A nanobody against a STAS domain from Ignavibacteria

The surface covered by this binder was mostly helical, with exposed hydrophobic side chains lying beside several glutamates. It belongs to a STAS domain-containing protein from Ignavibacteria, of which the sequence may be one domain. The binder was a 113-residue nanobody. Every structure and binding outcome here is a prediction, with no experiment behind it.

Target: MSEDFTIISELNNNILVLKTNGYINNTGGEKIAQEFSKHQDSVKKVVIDLEKSNVVNSIGISYLLEIVESLNESGGKLFFTNLDPTIEKTFQIMGIFQFAEKTDSIDSVVG

Starting nanobody: QVQLQESGGGLVQAGGSLRLSCAASGNTSSILVIGWYRQAPGKEREFVAAILLGVYTVYADSVKGRFTISRDNAKNTVYLQMNSLKPEDTAVYYCASGLRRYWGQGTQVTVSS

Residues are numbered sequentially along each chain, without an antibody numbering scheme. All mutations were in the binder, and each round was built on and compared with the working design, the best found up to then.

Round 1. V58A+R101K changed CDR2's Val58, which rested on target Ser58 and Ile59, and CDR3's Arg101, which grazed target Gln40 and Ser70. The variant was predicted to bind more tightly and became the working design. Ala58 kept both contacts, Lys101 had no steady partner, and binder Leu52 gained target Ile61. A smaller residue at 58 may have eased the fit, though neither mutation was tested alone.

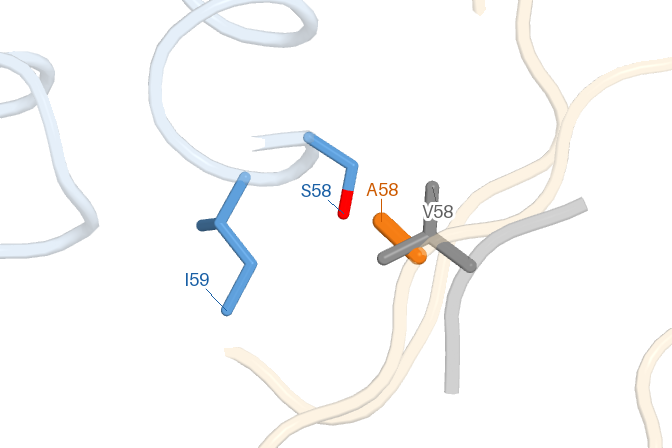
V58A beside target Ser58 and Ile59, with the old side chain gray, the new one orange and target residues blue. Throughout, dashed lines are the polar contacts of just the one model drawn; only those that persist from model to model count as bonds in the text.

Round 2. Y59L+R100N replaced CDR2's Tyr59, barely touching target Ile59, and CDR3's Arg100, in loose contact with target Ala33, Tyr63 and Glu66. This pair outperformed in silico and was carried forward. Both new residues stayed peripheral, but binder Lys101 formed a salt bridge with target Glu73, so the benefit may have been indirect.

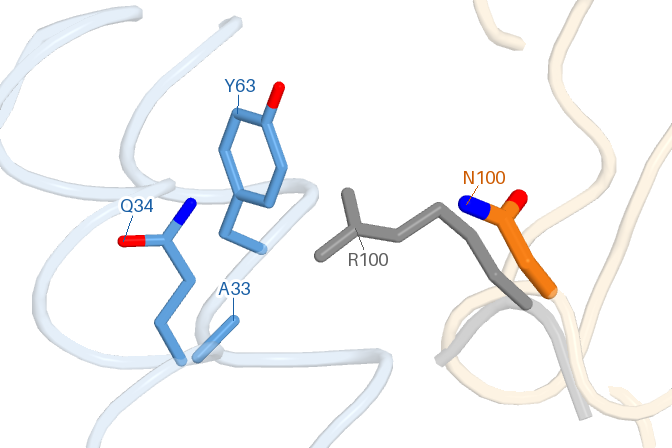
R100N with target Ala33, Gln34 and Tyr63.

Round 3. L32N+L99H altered two leucines, each with a backbone hydrogen bond to the target. Leu32 in CDR1 lay against target Val68, Glu69 and Phe99, and Leu99 in CDR3 against target Phe36, Glu66 and Ile67. Predicted binding was far weaker, and the variant was dropped. No reliable pose emerged, but more polar side chains plausibly suited these largely hydrophobic sites poorly.

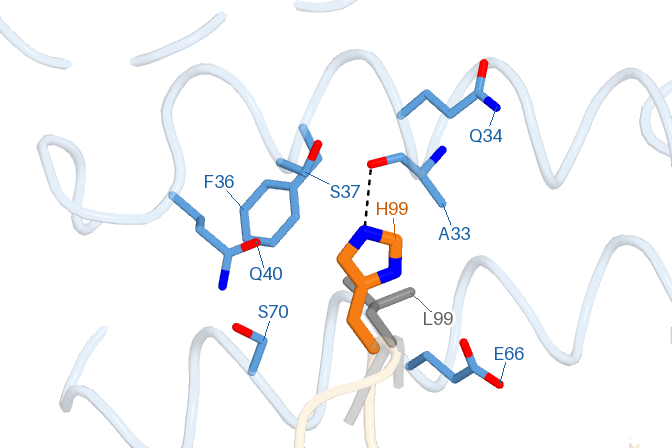
L99H among target Phe36, Ser37, Gln40 and Glu66.

Round 4. A58V+L59Y+G98N restored two starting residues near target Ser58 and Ile59 and changed CDR3's Gly98, which skimmed target Glu66 and Glu69. The combination underperformed in silico and was not kept. Asn98 packed against target Glu69 and Ser70 and hydrogen-bonded to Glu73, but binder Val33 lost its backbone bond to Glu69. That loss or the reversions may have outweighed the new contacts.

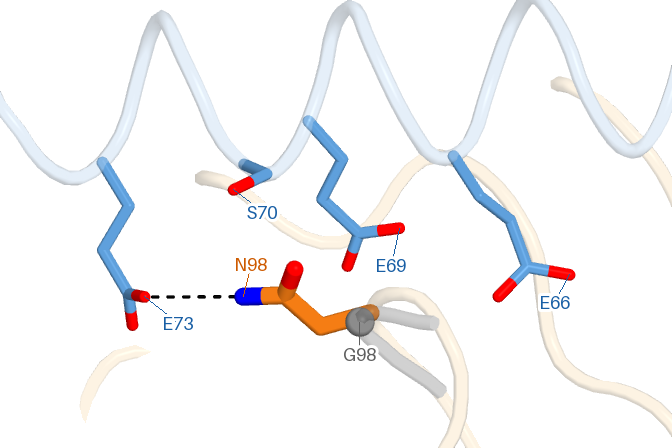
G98N with target Glu66, Glu69, Ser70 and Glu73.

Round 5. A58N+L59Y+N100R changed Ala58, seated on target Ser58 and Ile59, along with Leu59 and Asn100, which brushed target Ile59 and Glu66 respectively. The result was predicted to bind much more weakly and was discarded. Asn58 hydrogen-bonded to target Ser58, yet binder Phe47 left target Ile59 and the Lys101 salt bridge disappeared. Added hydrogen bonds apparently did not compensate for contacts lost elsewhere.

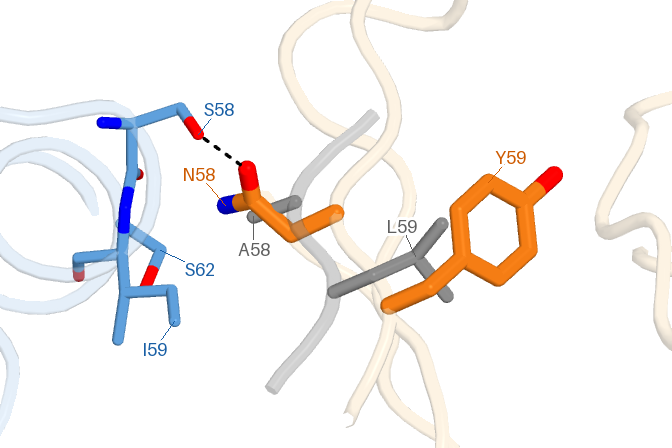
A58N+L59Y near target Ser58, Ile59 and Ser62.

Round 6. Y56G+L99K removed the CDR2 ring lying on target Met94 and replaced the leucine against target Phe36, Glu66 and Ile67. The variant underperformed badly in silico, leaving the working design unchanged. It could not be placed with confidence. Uncovering Met94 or bringing a charge into a hydrophobic site could each have been costly.

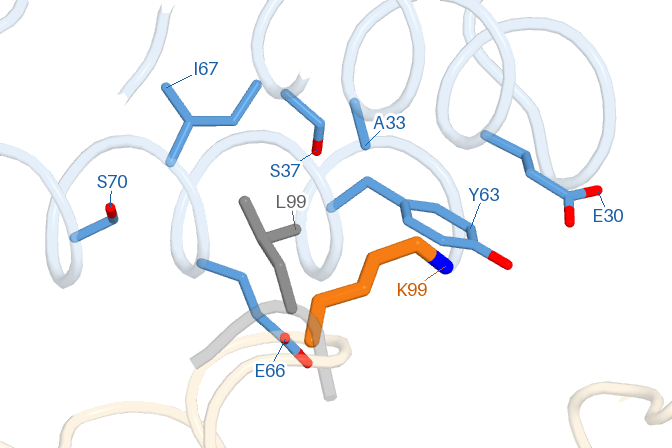
L99K, laid onto the earlier design's pose, near target Tyr63, Glu66 and Ile67.

Round 7. L52M+Y56W changed two CDR2 residues, Leu52 on target Ile61, Ser62 and Leu65, and Tyr56 on target Met94. Predicted binding was about the same, so neither was adopted. Met52 additionally reached target Ser58 and Met94, while Trp56 reached Ile93 and bonded to the Met94 backbone. Binder Leu53 lost Met94, suggesting that the residues partly traded the same surface.

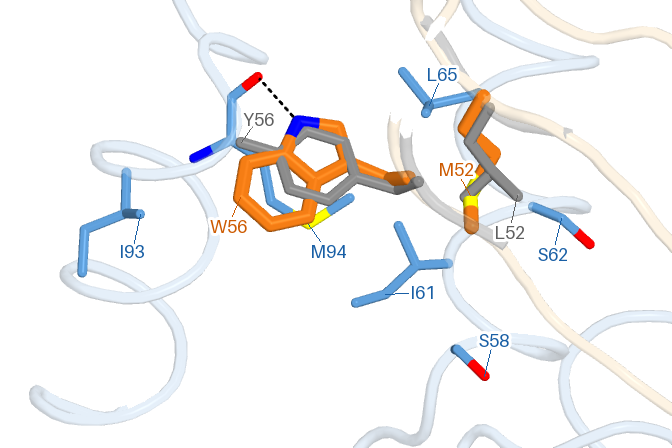
L52M+Y56W with target Ile61, Leu65, Ile93 and Met94.

Round 8. L32R+L52I+L99V replaced the leucines covering target Val68, Leu65 and Ile67, respectively, and their neighbors. Much weaker binding was predicted, and the set was rejected. Arg32 lost target Val68, Ile52 kept only Ser62, and Val99 no longer reached Ile67. Binder Leu53 also left Met94. Thinner hydrophobic packing across the interface was the likely cause.

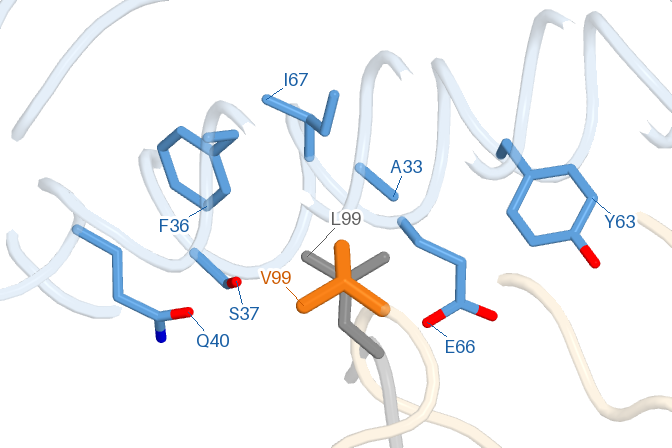
L99V with target Phe36, Glu66 and Ile67.

Round 9. I31V+T57Y+K101N changed CDR1's Ile31 on target Glu69, CDR2's Thr57 at the edge of target Ser58, and Lys101, paired with target Glu73. In silico this underperformed by a wide margin and was set aside. Asparagine cannot form the salt bridge, but without a trustworthy pose the cause remained uncertain.

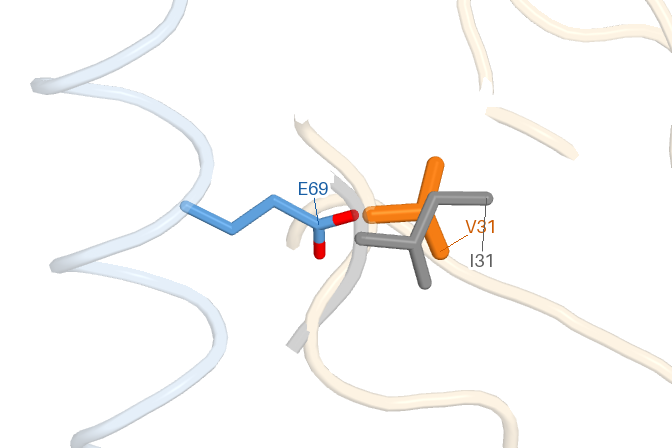
I31V beside target Glu69.

Round 10. A58V+G98S enlarged Ala58, on target Ser58 and Ile59, and Gly98, just touching target Glu66 and Glu69. The pair was predicted to bind far more weakly and was dropped. Val58 kept the same partners, Ser98 hydrogen-bonded to Glu69, and binder Leu52 lost target Ile61. Crowding was possible, but these modest changes hardly explained so large a decline.

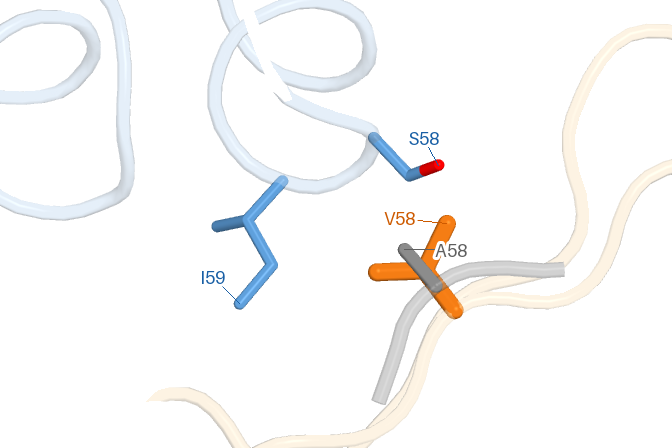
A58V beside target Ser58 and Ile59.

Round 11. L32R+L99D put charges in place of Leu32, on target Val68, Glu69 and Phe99, and Leu99, on target Phe36, Glu66 and Ile67. The variant greatly underperformed in silico and was discarded. Its pose was unreliable. Both mutations sacrificed hydrophobic surface, and Asp99 may also have been repelled by Glu66.

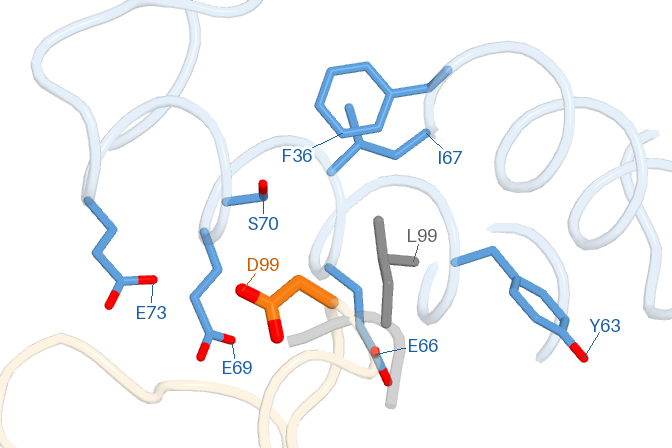
L99D, laid onto the earlier design's pose, near target Phe36, Glu66 and Ile67.

Round 12. L53I+L59K changed CDR2's Leu53, packed against target Leu65, Met94 and Phe99, and Leu59, lightly touching target Ile59. Predicted binding became much weaker, so the working design stood. Ile53 lost Met94, while Lys59 remained peripheral. Isoleucine branches closer to the backbone and may have fitted less well, although the added charge could also have mattered.

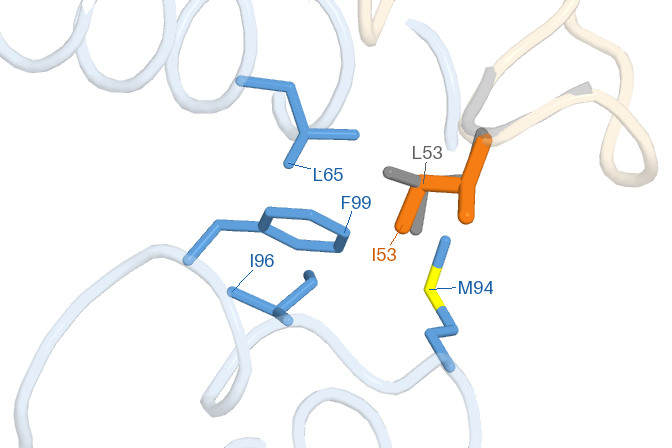
L53I with target Leu65, Met94, Ile96 and Phe99.

Round 13. S30F+L32I+L99Y changed CDR1's Ser30, which grazed target Glu69, together with Leu32 on target Val68, Glu69 and Phe99 and Leu99 on target Phe36, Glu66 and Ile67. This variant was predicted to bind more tightly and became the working design. Phe30 lay across target Glu69 and Glu73, and Ile32 added Leu65. Tyr99 traded Phe36 and Ile67 for target Ala33, Gln34, Ser37 and Tyr63, keeping Glu66. Binder Tyr37 and the Gly98 backbone gained hydrogen bonds to Glu66 and Glu69, respectively. Broader coverage probably helped, since rings can pack on the carbon stems of polar side chains.

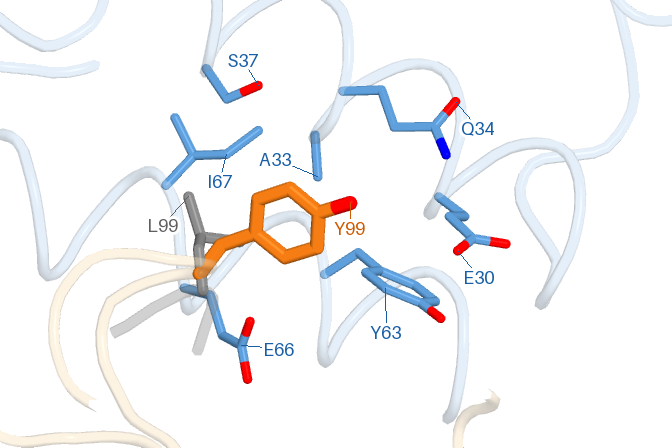
L99Y with target Ala33, Gln34, Ser37, Tyr63 and Glu66.

Round 14. F30S+Y99L reverted Phe30, on target Glu69 and Glu73, and Tyr99, spanning target Ala33, Gln34, Ser37, Tyr63 and Glu66. The reversion underperformed severely in silico and was not kept. Ser30 barely reached the target, Leu99 returned to its former site, and the bonds from Tyr37 to Glu66 and Gly98 to Glu69 vanished. Since Ile32 remained, one or both rings evidently mattered.

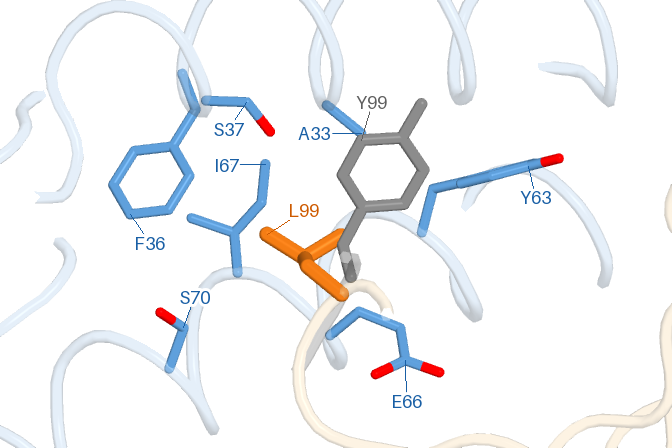
Y99L with target Phe36, Tyr63, Glu66 and Ile67.

Round 15. T57I+Y102F changed Thr57, skimming target Ser58, and CDR3's Tyr102, which packed against and hydrogen-bonded to target Glu73. The pair performed about equally in silico and was not adopted. Ile57 stayed marginal, and Phe102 kept the packing without the bond. Binder Lys101 gained target Ser70, while Phe30 lost Glu69. The hydroxyl seemed dispensable in this combination.

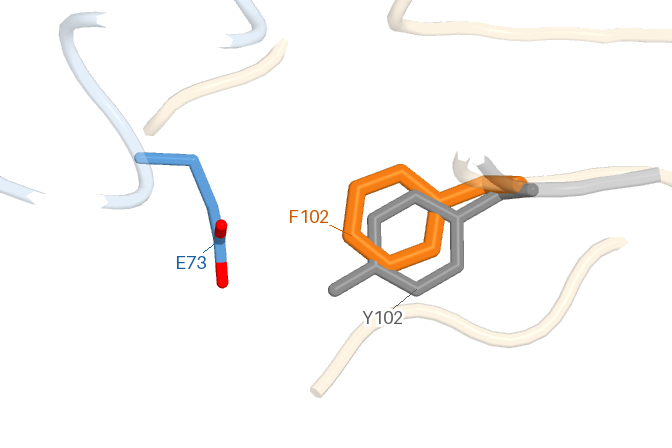
Y102F beside target Glu73.

Round 16. L59F+G98P replaced Leu59, at the fringe of target Ile59, and Gly98, whose backbone bonded to target Glu69. Far weaker binding was predicted, and the variant was rejected. Phe59 stayed peripheral, and Pro98 rested on target Glu66. Binder Asn100 gained a bond to Glu69, but Ser97 lost its own, and the Lys101 salt bridge broke. Proline is rigid and lacks a backbone NH, so it probably disrupted CDR3.

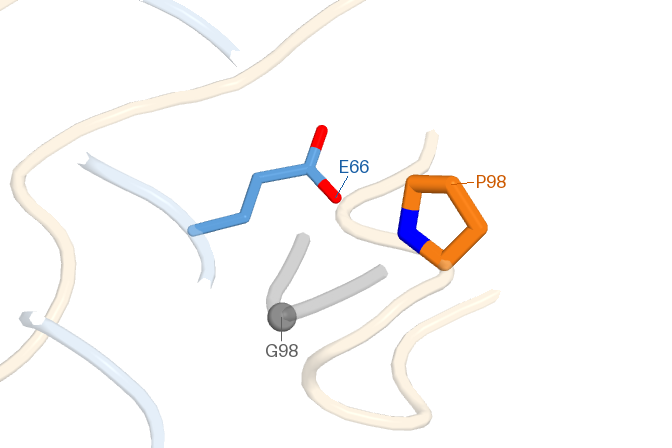
G98P near target Glu66, with the old binder laid onto the new pose.

Round 17. L52S+G98P+Y99L changed Leu52 on target Ser62 and Leu65, Gly98 at target Glu69, and Tyr99 in its site around target Tyr63. The set underperformed heavily in silico and was dropped. Pro98 again sat on Glu66, and Leu99 shifted toward target Phe36 and Ile67. Ser52 barely touched target Leu65, which binder Ile32 and Leu53 also lost. Uncovering Leu65 likely added to the changes in CDR3.

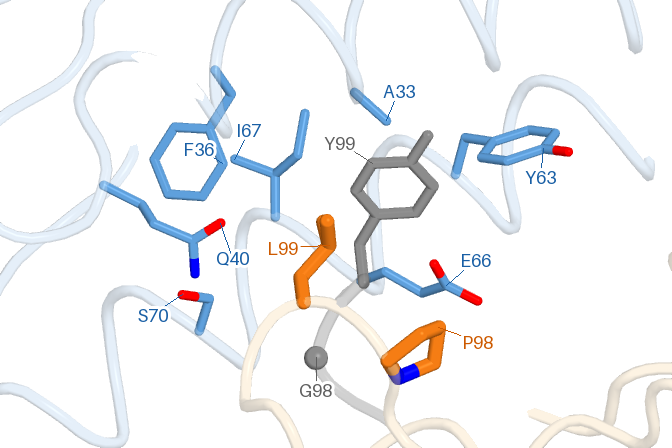
Y99L+G98P with target Phe36, Gln40, Glu66 and Ile67.

The best design overall came from round 13 and carried S30F+L32I+V58A+Y59L+L99Y+R100N+R101K. It was predicted to bind far more tightly than the start, with a confidently modelled interface.

Final nanobody: QVQLQESGGGLVQAGGSLRLSCAASGNTSFIIVIGWYRQAPGKEREFVAAILLGVYTALADSVKGRFTISRDNAKNTVYLQMNSLKPEDTAVYYCASGYNKYWGQGTQVTVSS

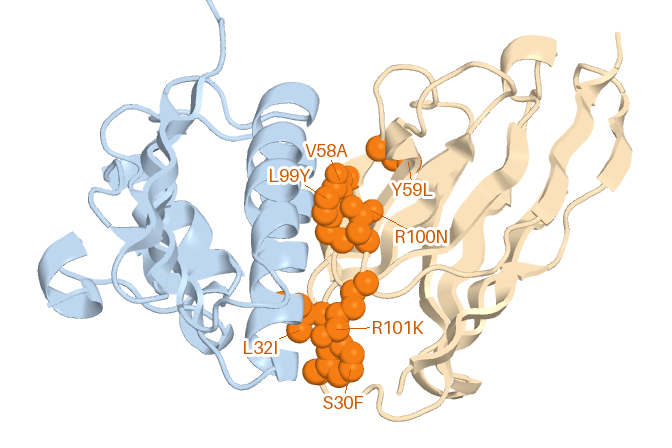
The final complex, with the target pale blue, the binder pale orange and side chains that differ from the start as orange spheres.

For this target, the predictions favored hydrophobic cover over Leu65, Val68, Met94 and Phe99, supplied by binder Ile32, Val33, Leu52, Leu53 and Tyr56. They also favored hydrogen bonds to the glutamates: binder Tyr37 and the Tyr99 backbone to Glu66, and Ser97 and the backbones of 32, 33 and 98 to Glu69. Lys101 supplied a positive partner for target Glu73. The preferred designs had aromatic rings at binder 30 and 99 and small residues at 58 and 98. The predictions argued against charged or small polar residues at binder 32, 52 and 99, isoleucine at 53, and replacing Gly98, especially with proline. Because mutations always came in groups, each single-position preference remains an inference.